# Mutations at the interface of a minibinder and a bacterial methyltransferase

A cysteine sits beside a histidine on a helical surface of the target, a bacterial class I SAM-dependent methyltransferase. Close by runs a helix bearing proline, leucine and several alanines. The starting design, a 63-residue minibinder, covers both features. All structures and binding effects described here come from computation, and none has been measured.

Target sequence: MRLHAVRDTLGAEGPRHDAGQSERAQRLLNITPETGELLAVLVRATGARRVLEIGTSNGYSTLWLAGATAALGGGVTTLEYAAHKIALAQRNFAHADVEGCVDLIHTDAGAWLAAAGSATFDLVFLDAERTLYCHWWPQLRRVLRPGGLLVVDNALSHATEMAPFAALLQADAAFTCTTLPVGNGELLAVKDA

Starting binder sequence: MRLRPKVDISEEKTPDGTFLILRFTFPPGMPPSEQAKFRSALGVDARDDPETNSVEVRLPLDR

Modelled complex:
Amino acid sequence: MRLHAVRDTLGAEGPRHDAGQSERAQRLLNITPETGELLAVLVRATGARRVLEIGTSNGYSTLWLAGATAALGGGVTTLEYAAHKIALAQRNFAHADVEGCVDLIHTDAGAWLAAAGSATFDLVFLDAERTLYCHWWPQLRRVLRPGGLLVVDNALSHATEMAPFAALLQADAAFTCTTLPVGNGELLAVKDA
Amino acid sequence: MRLRPKVDISEEKTPDGTFLILRFTFPPGMPPSEQAKFRSALGVDARDDPETNSVEVRLPLDR
Repeated sequence: MRLHAVRDTLGAEGPRHDAGQSERAQRLLNITPETGELLAVLVRATGARRVLEIGTSNGYSTLWLAGATAALGGGVTTLEYAAHKIALAQRNFAHADVEGCVDLIHTDAGAWLAAAGSATFDLVFLDAERTLYCHWWPQLRRVLRPGGLLVVDNALSHATEMAPFAALLQADAAFTCTTLPVGNGELLAVKDA
Repeated sequence: MRLRPKVDISEEKTPDGTFLILRFTFPPGMPPSEQAKFRSALGVDARDDPETNSVEVRLPLDR
């Protein structure tokens, strides 16, 4: 499968690339393979066919999501702000032959979310700038369908920076939340039906 | 049945920039120990408002 080959290549290349980068903005900051496996399980377990990802980077996590949801007849919408990462992800998606089920959008996530329809997504994966999550929250909760799943990367590795958003989720009576010690810490939040 | 803070989200424009304001108001009957845990999780930058029994966090939004 071309998807798995490209995915495994990106999994190996990301950490090597980042080890050579002194500037954080140039780093890919990919999820761990264990988080990728978790995402695949969650997509399949929830039956998610309409998946939103915020923070594409080089597309590594997108390939995990796409592989899982495509088996269900679904697709992934993935948002990326940085033009150089868009170009990189486009090449990787073409190599992986997933352009038919991945919708890569070069956009500001806040503006895009404001225009998106309510209850559109079965699963939302956040892997972007954590200081923006609280700002996005009213629209994030709106676009997630009742019964849908929110997954947030880096909940343990960046716990201090994540704290305001984790508190927002904890205070929201419509959500049931837990954090798993998988990879860099995955916050899971289910929106009540 | 665990009581939860009420959350209000707003924006504040100042000469130094725009801030996102998260206000968590603790309902009557929420145990003081649970309120303290919530405040501790927000970190040292959270600001108490005893008149409304709430805690507030200001997050920078822009340049």

Each candidate is built on, and compared with, the best design so far, called the template. All mutations are in the binder, and residues numbered above 63 always belong to the target.

## The strands and helix facing Cys134 and Ala167

The first candidate combines Leu22Arg and Leu61Thr. Leu22, on the binder's second strand, rests against the target's Cys134 and Leu168, while Leu61, in a loop, touches His135. The model suggests that the pair leaves affinity far lower than before. No reliable bound arrangement emerges. Burying a charge against nonpolar residues is a plausible cause, although the smaller threonine may also contribute.

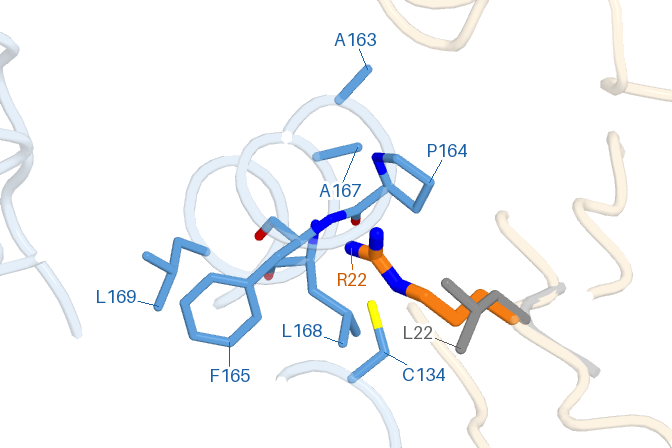
Leu22Arg, with the variant laid onto the template's pose, near Cys134, Pro164 and Leu168; in the close-ups, the old side chain is gray, the new one orange and target residues blue. Only one of the repeated predictions is pictured each time, with dashes for its possible hydrogen bonds; the text follows the consensus of the predictions, so the two can differ.

Val7Leu lengthens a first-strand residue that only grazes the target's Leu168 and Ala171. This variant is predicted to reduce affinity sharply. The binder's placement becomes uncertain. Valine branches close to the backbone and suits strands well, so leucine may disturb the strand or crowd its neighbors.

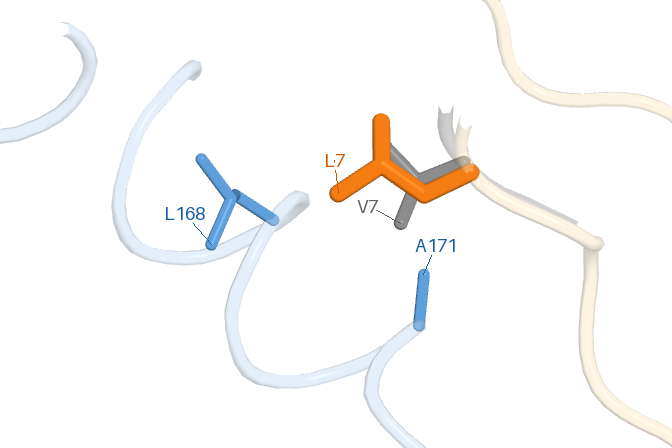
Val7Leu beside the target's Leu168 and Ala171.

Phe38Tyr and Leu59Phe come next. Phe38, on the binder's helix, lies against Ala167 and Gln170, and Leu59, on the fourth strand, meets Cys134 and Pro164. With both mutations in place, predicted binding falls steeply. The complex has no dependable geometry. A rigid ring at position 59 may be too bulky, but this candidate cannot separate the two changes.

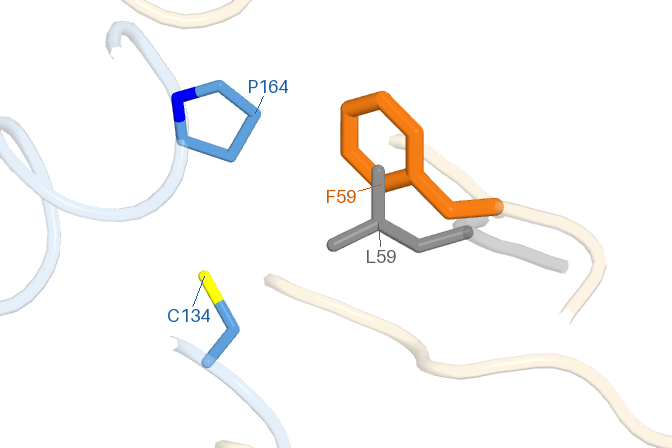
Leu59Phe, with the variant laid onto the template's pose, near the target's Cys134 and Pro164.

Val7Leu returns with Asp8Arg, pairing the change beside Leu168 and Ala171 with a charge reversal at a strand position that has no lasting target contact. The model puts affinity far below that of the template. The binder again lacks a clear placement. Val7Leu does this on its own, so the result shows only that Arg8 does not rescue it.

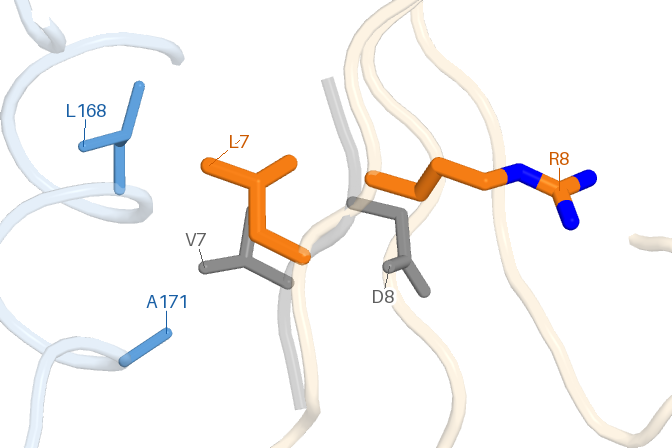
Val7Leu and Asp8Arg, with the target's Leu168 and Ala171.

Phe38Trp and Leu42Phe enlarge two helix residues that both touch the target's Ala167, with Phe38 also reaching Gln170. The double variant is computed to be affinity-reducing. No bound arrangement is well supported. Alanine lets a partner approach closely, and two larger rings may hold the helices apart.

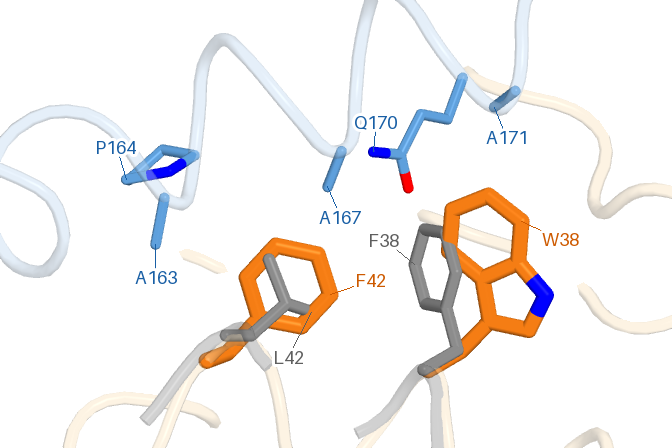
Phe38Trp and Leu42Phe near the target's Pro164, Ala167 and Gln170.

## Around Pro164 and its helix

Leu59Gln places a polar amide where the binder's leucine meets Cys134 and Pro164. With this mutation in place, predicted binding rises, and the candidate becomes the template. Gln59 keeps the contact with Pro164, binder Val57 gains one with the same proline, and Leu22 loses Leu168. The slimmer, more flexible glutamine may let the sheet settle around the proline, although the contacts do not fully explain the gain.

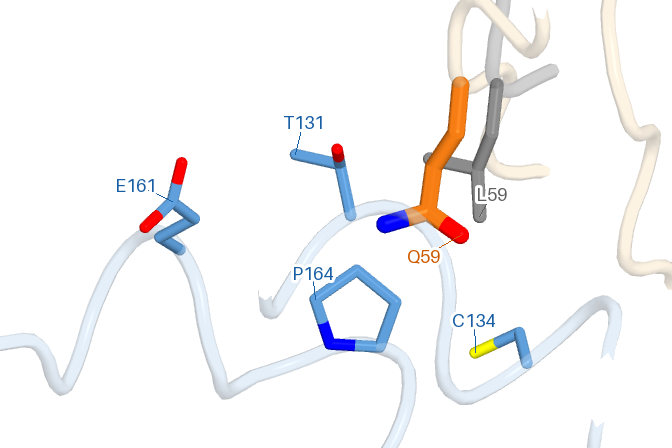
Leu59Gln among the target's Thr131, Cys134, Glu161 and Pro164.

The next candidate carries Leu42Met and Pro60Ala. Leu42 lies on Ala167, and Pro60, in the fourth strand, just brushes Thr131. The model suggests that these mutations leave affinity lower than before. Met42 moves to Pro164, which Val57 and Gln59 both release, and Ala60 has no persistent contact. Binder Glu11 now reaches His135 and Ala41 reaches Ala163. Methionine may displace the sheet from the proline, or losing Pro60 may loosen the strand.

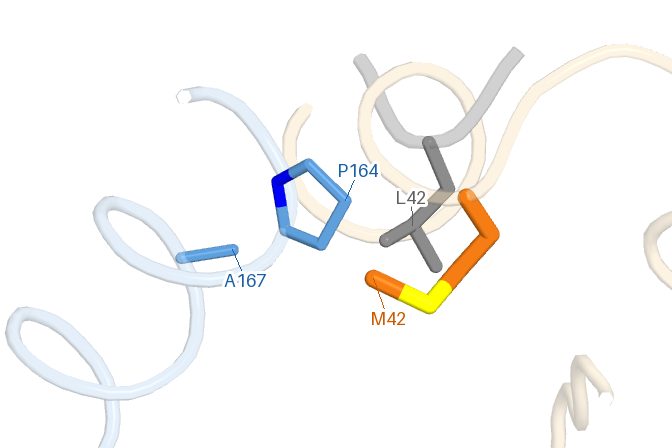
Leu42Met, with the old binder laid onto the new pose, beside the target's Pro164 and Ala167.

Phe24Tyr adds a hydroxyl to a second-strand ring that covers Ala167, Leu168 and Ala171. The variant is predicted to be affinity-reducing. Tyr24 forms a hydrogen bond to the backbone of Pro164 and retains Ala167, but gives up Leu168 and Ala171. The ring probably shifts to satisfy its hydroxyl, and the new bond does not appear to repay the lost nonpolar contact.

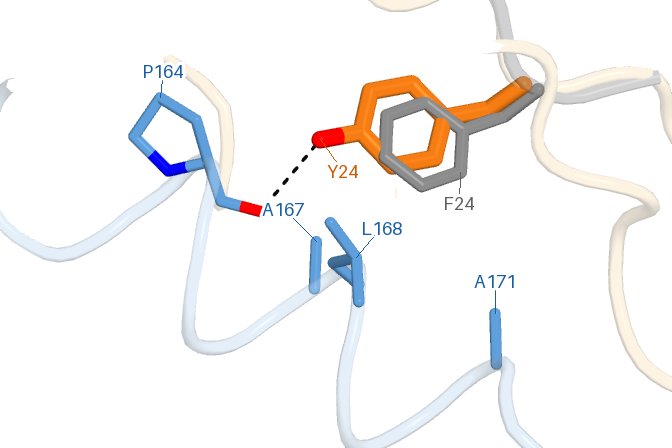
Phe24Tyr near the target's Pro164, Ala167, Leu168 and Ala171.

Phe38Tyr is then paired with Asp45Leu. In this template Phe38 touches Ala167, Gln170 and Ala171, while Asp45, in a loop, has no stable target contact. With the pair in place, modelled binding rises, and both mutations are carried forward. Tyr38 lies against Gln170 and Ala171, Leu45 reaches Pro164, and Phe24 loses Ala171. Leucine offers the proline ring a nonpolar partner, and tyrosine may suit the more polar surroundings of Gln170, but their contributions are not separated. Tyr38 is evidently acceptable here, which casts suspicion on Leu59Phe in the earlier pairing.

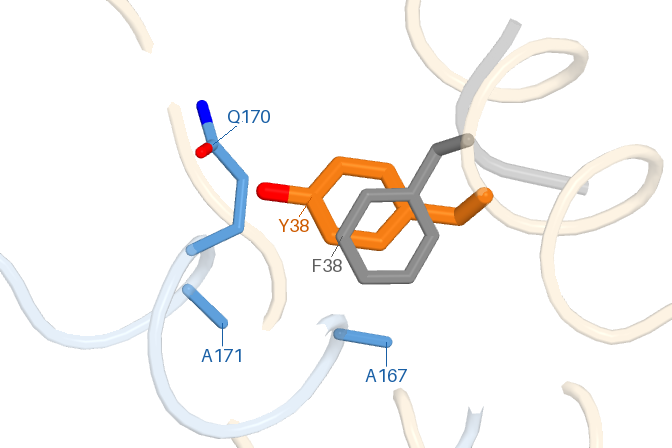
Phe38Tyr beside the target's Ala167, Gln170 and Ala171.

## The sheet and the terminal loops

Val57Gln and Arg63His alter a fourth-strand valine that touches Pro164 and a terminal arginine with no consistent contact. The model suggests that affinity ends up lower than before. The binder adopts a different pose, with Gln57 skimming Cys134, His135 and Pro138, and His63 skimming Ala114 and Gln139. Losing the valine's nonpolar contact with the proline could explain the shift, though neither mutation is examined alone.

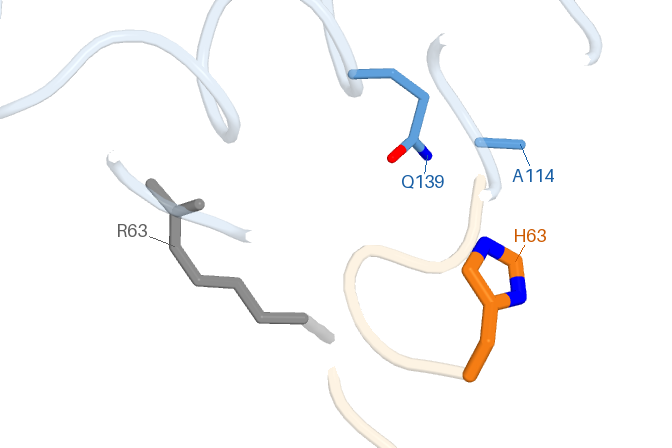
Arg63His, with the old binder laid onto the new pose, near the target's Ala114 and Gln139.

Leu22Phe substitutes a ring for the leucine that contacts the target's Cys134. The variant is computed to be strongly affinity-reducing. The model cannot place the binder with confidence. Together with the earlier arginine variant, this suggests that position 22 has little room for anything larger than leucine, whether charged or nonpolar.

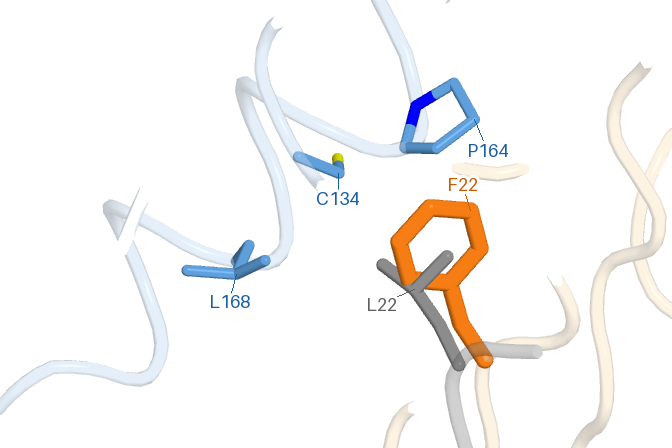
Leu22Phe near the target's Cys134, Pro164 and Leu168.

Arg4Trp is combined with the reversion Tyr38Phe. Arg4, in the binder's N-terminal loop, hydrogen-bonds to the backbone of Gln170 and lies along Ala171 and Ala173; Tyr38 touches Gln170 and Ala171. With both changes in place, expected binding falls sharply. No trustworthy complex is obtained. Earlier templates dock with Phe38, so Arg4Trp is the likelier cause, though it is not isolated. Arginine suits the free carbonyls at the end of a helix, and tryptophan lacks its charge and flexible reach.

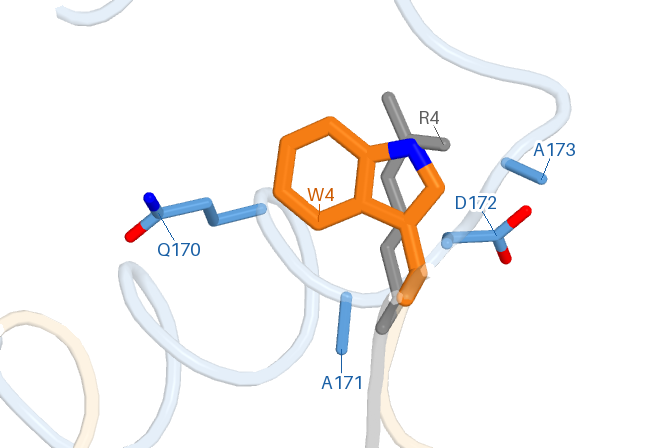
Arg4Trp near the target's Gln170, Ala171, Asp172 and Ala173.

Pro5Tyr replaces the neighboring loop residue, which rests on Ala171. The model suggests that it leaves affinity far lower than before. Tyr5 touches Ala167 and Ala171 and hydrogen-bonds to the Ala167 backbone, while Leu42 gains Ala163 and Leu45 gains Thr160. However, Arg4 and Tyr38 both lose Ala171, and Phe24 loses Leu168. The ring seems to wedge in at the expense of established contacts, and the loop may also miss proline's rigidity.

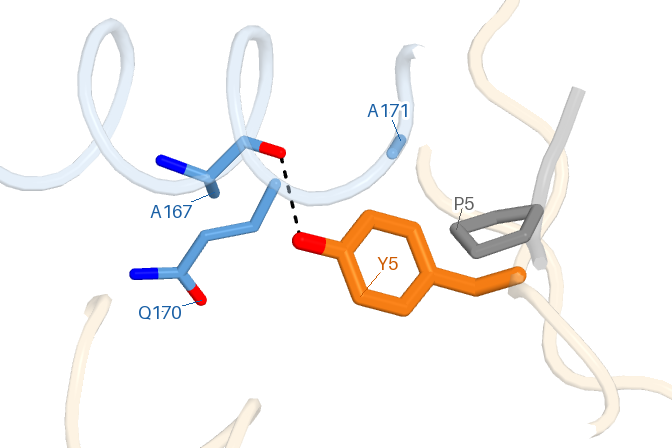
Pro5Tyr beside the target's Ala167, Gln170 and Ala171.

## The alanine-rich face and the His135 side

Ala41Met extends a residue of the binder's helix that makes only glancing contact with Ala163. The variant is predicted to be affinity-enhancing and becomes the template. Met41 lies across the target's Ala166 and Ala167. Its flexible, uncharged side chain probably covers a shallow nonpolar surface that alanine is too short to reach.

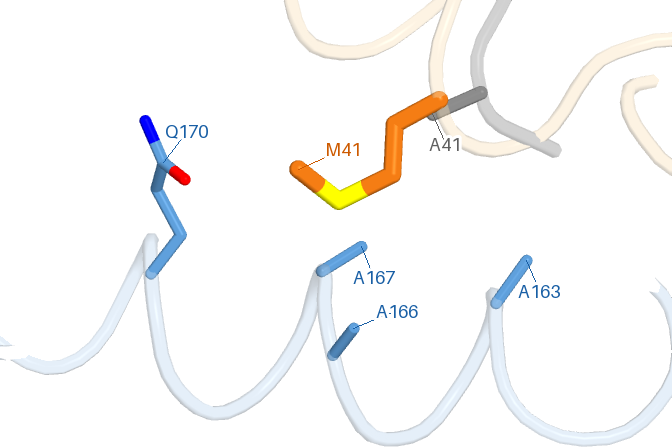
Ala41Met near the target's Ala163, Ala166, Ala167 and Gln170.

Phe24Trp enlarges the ring that now contacts Ala167 and Leu168. With this mutation in place, predicted binding stays about level, and the template keeps Phe24. Trp24 retains both contacts, adds Pro164 and hydrogen-bonds to the Ala167 backbone. Binder Ile9 gains Pro138 and Leu42 gains Pro164, but Val7 loses Leu168. The gains and the cost of rearranging may cancel. Unlike tyrosine, tryptophan stays on Leu168, which may explain why it is tolerated.

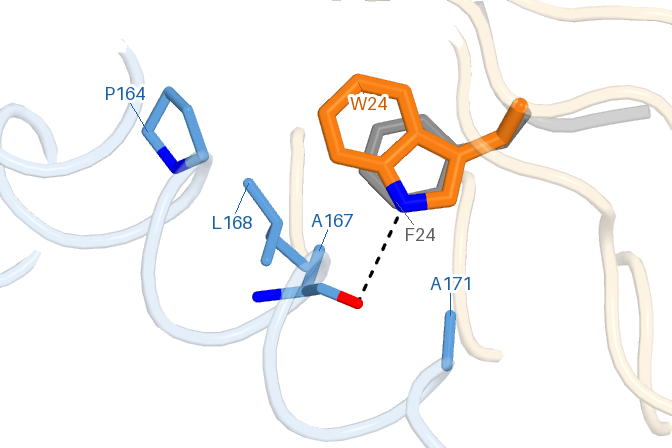
Phe24Trp among the target's Pro164, Ala167, Leu168 and Ala171.

Phe24Trp, again replacing the ring on Ala167 and Leu168, is next joined by Leu45Phe, at a loop residue touching Thr160 and Pro164. The model suggests that the pair leaves affinity lower than before. Trp24 makes the same contacts as it does alone, and again Ile9 gains Pro138 while Val7 loses Leu168. Phe45 keeps only Thr160, and Val57 also comes off Pro164. Since Phe24Trp alone is neutral, the decline points to Leu45Phe, whose flat ring may fit the proline less well in this setting.

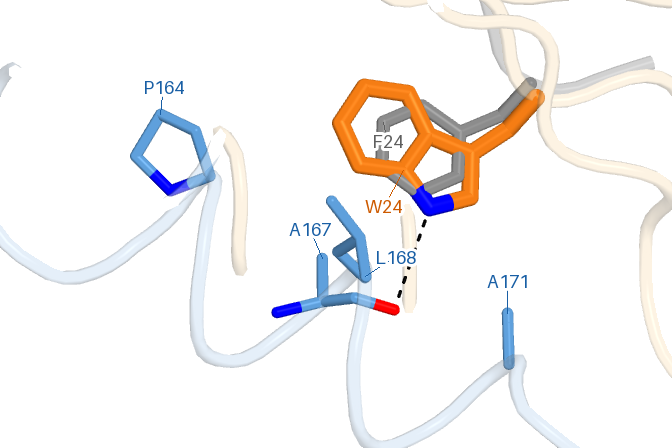
Phe24Trp, from the double variant, with the target's Pro164, Ala167, Leu168 and Ala171.

Met41Arg and Gln59Phe change the helix residue lying on Ala166 and Ala167 and the strand residue touching Pro164. This variant is computed to reduce affinity greatly. Its position on the target is unresolved. Arginine brings a charge to a nonpolar patch, and both candidates containing Phe59 lose a defined pose, so either mutation could be responsible.

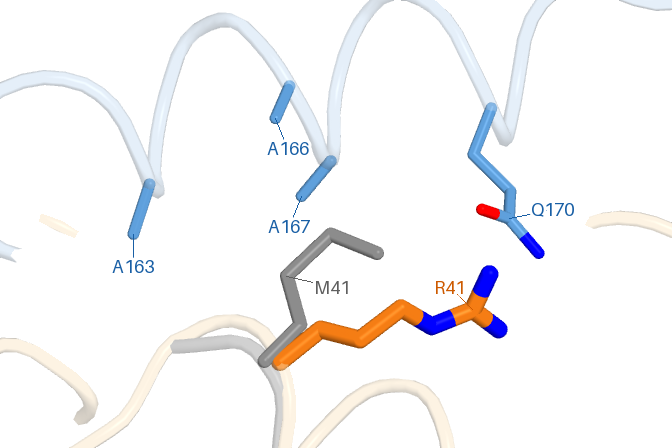
Met41Arg, with the variant laid onto the template's pose, near the target's Ala163, Ala166, Ala167 and Gln170.

Ile9Met and Leu20Asn modify the first and second strands, where Ile9 touches Leu168 and Leu20 touches Cys134 and His135. With the pair in place, predicted binding rises, and both mutations are kept. Met9 spans Cys134, Pro138 and Leu168, while Asn20 contacts only His135. Binder Leu42 gains Pro164, and Glu11 loses a hydrogen bond to His135. Methionine may take over the cysteine contact while asparagine suits the polar histidine, but neither can be credited alone.

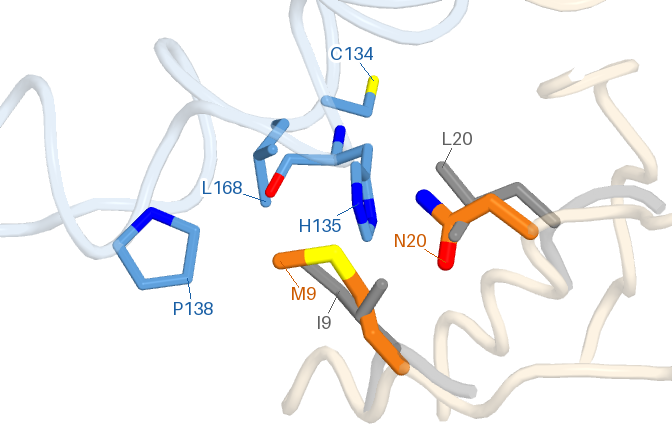
Ile9Met and Leu20Asn with the target's Cys134, His135, Pro138 and Leu168.

## The resulting interface

This last candidate is the best design overall. It carries Ile9Met, Leu20Asn, Phe38Tyr, Ala41Met, Asp45Leu and Leu59Gln, has a confidently modelled interface, and is predicted to bind far better than the starting design.

Final binder sequence: MRLRPKVDMSEEKTPDGTFNILRFTFPPGMPPSEQAKYRSMLGVLARDDPETNSVEVRQPLDR

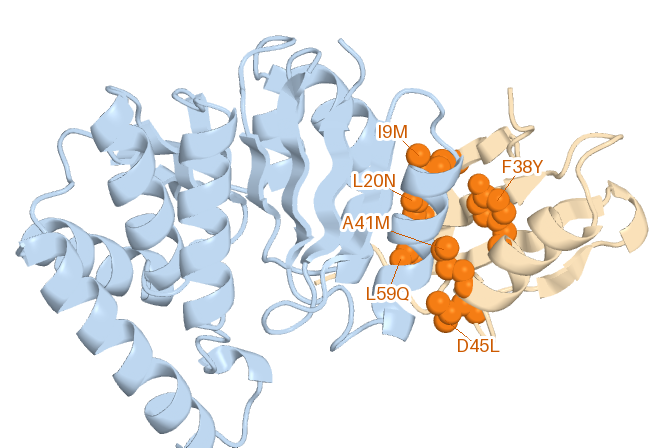
The whole final complex, with the target pale blue, the binder pale orange and the side chains that differ from the start as orange spheres.

## What the target wants from a binder

The predictions favor close nonpolar coverage of the target helix from Pro164 to Ala171. On the binder, Leu42, Leu45 and Val57 surround Pro164, and Phe24 covers Ala167 and Leu168, with tryptophan a neutral alternative. Compact Val7 sits beside Leu168. Flexible methionines suit the shallow surfaces, with Met41 on Ala166 and Ala167 and Met9 bridging Cys134, Pro138 and Leu168. Position 22 favors leucine against Cys134.

Polar groups are favored toward the margins. Arg4 and Tyr38 hydrogen-bond to the Gln170 backbone, with Pro5 alongside on Ala171. Gln59 lies among Thr131, Cys134 and Pro164, and Asn20 joins Leu61 at His135.

The predictions argue against leucine at position 7, tyrosine at 5 or 24, and phenylalanine at 22 or 45. On the weaker evidence of paired mutations, they also disfavor arginine at 22 or 41, tryptophan at 4 or 38, phenylalanine at 42 or 59, and glutamine at 57. A new hydrogen bond or a larger ring is not expected to help when it displaces existing contacts with Pro164, Leu168 or Ala171.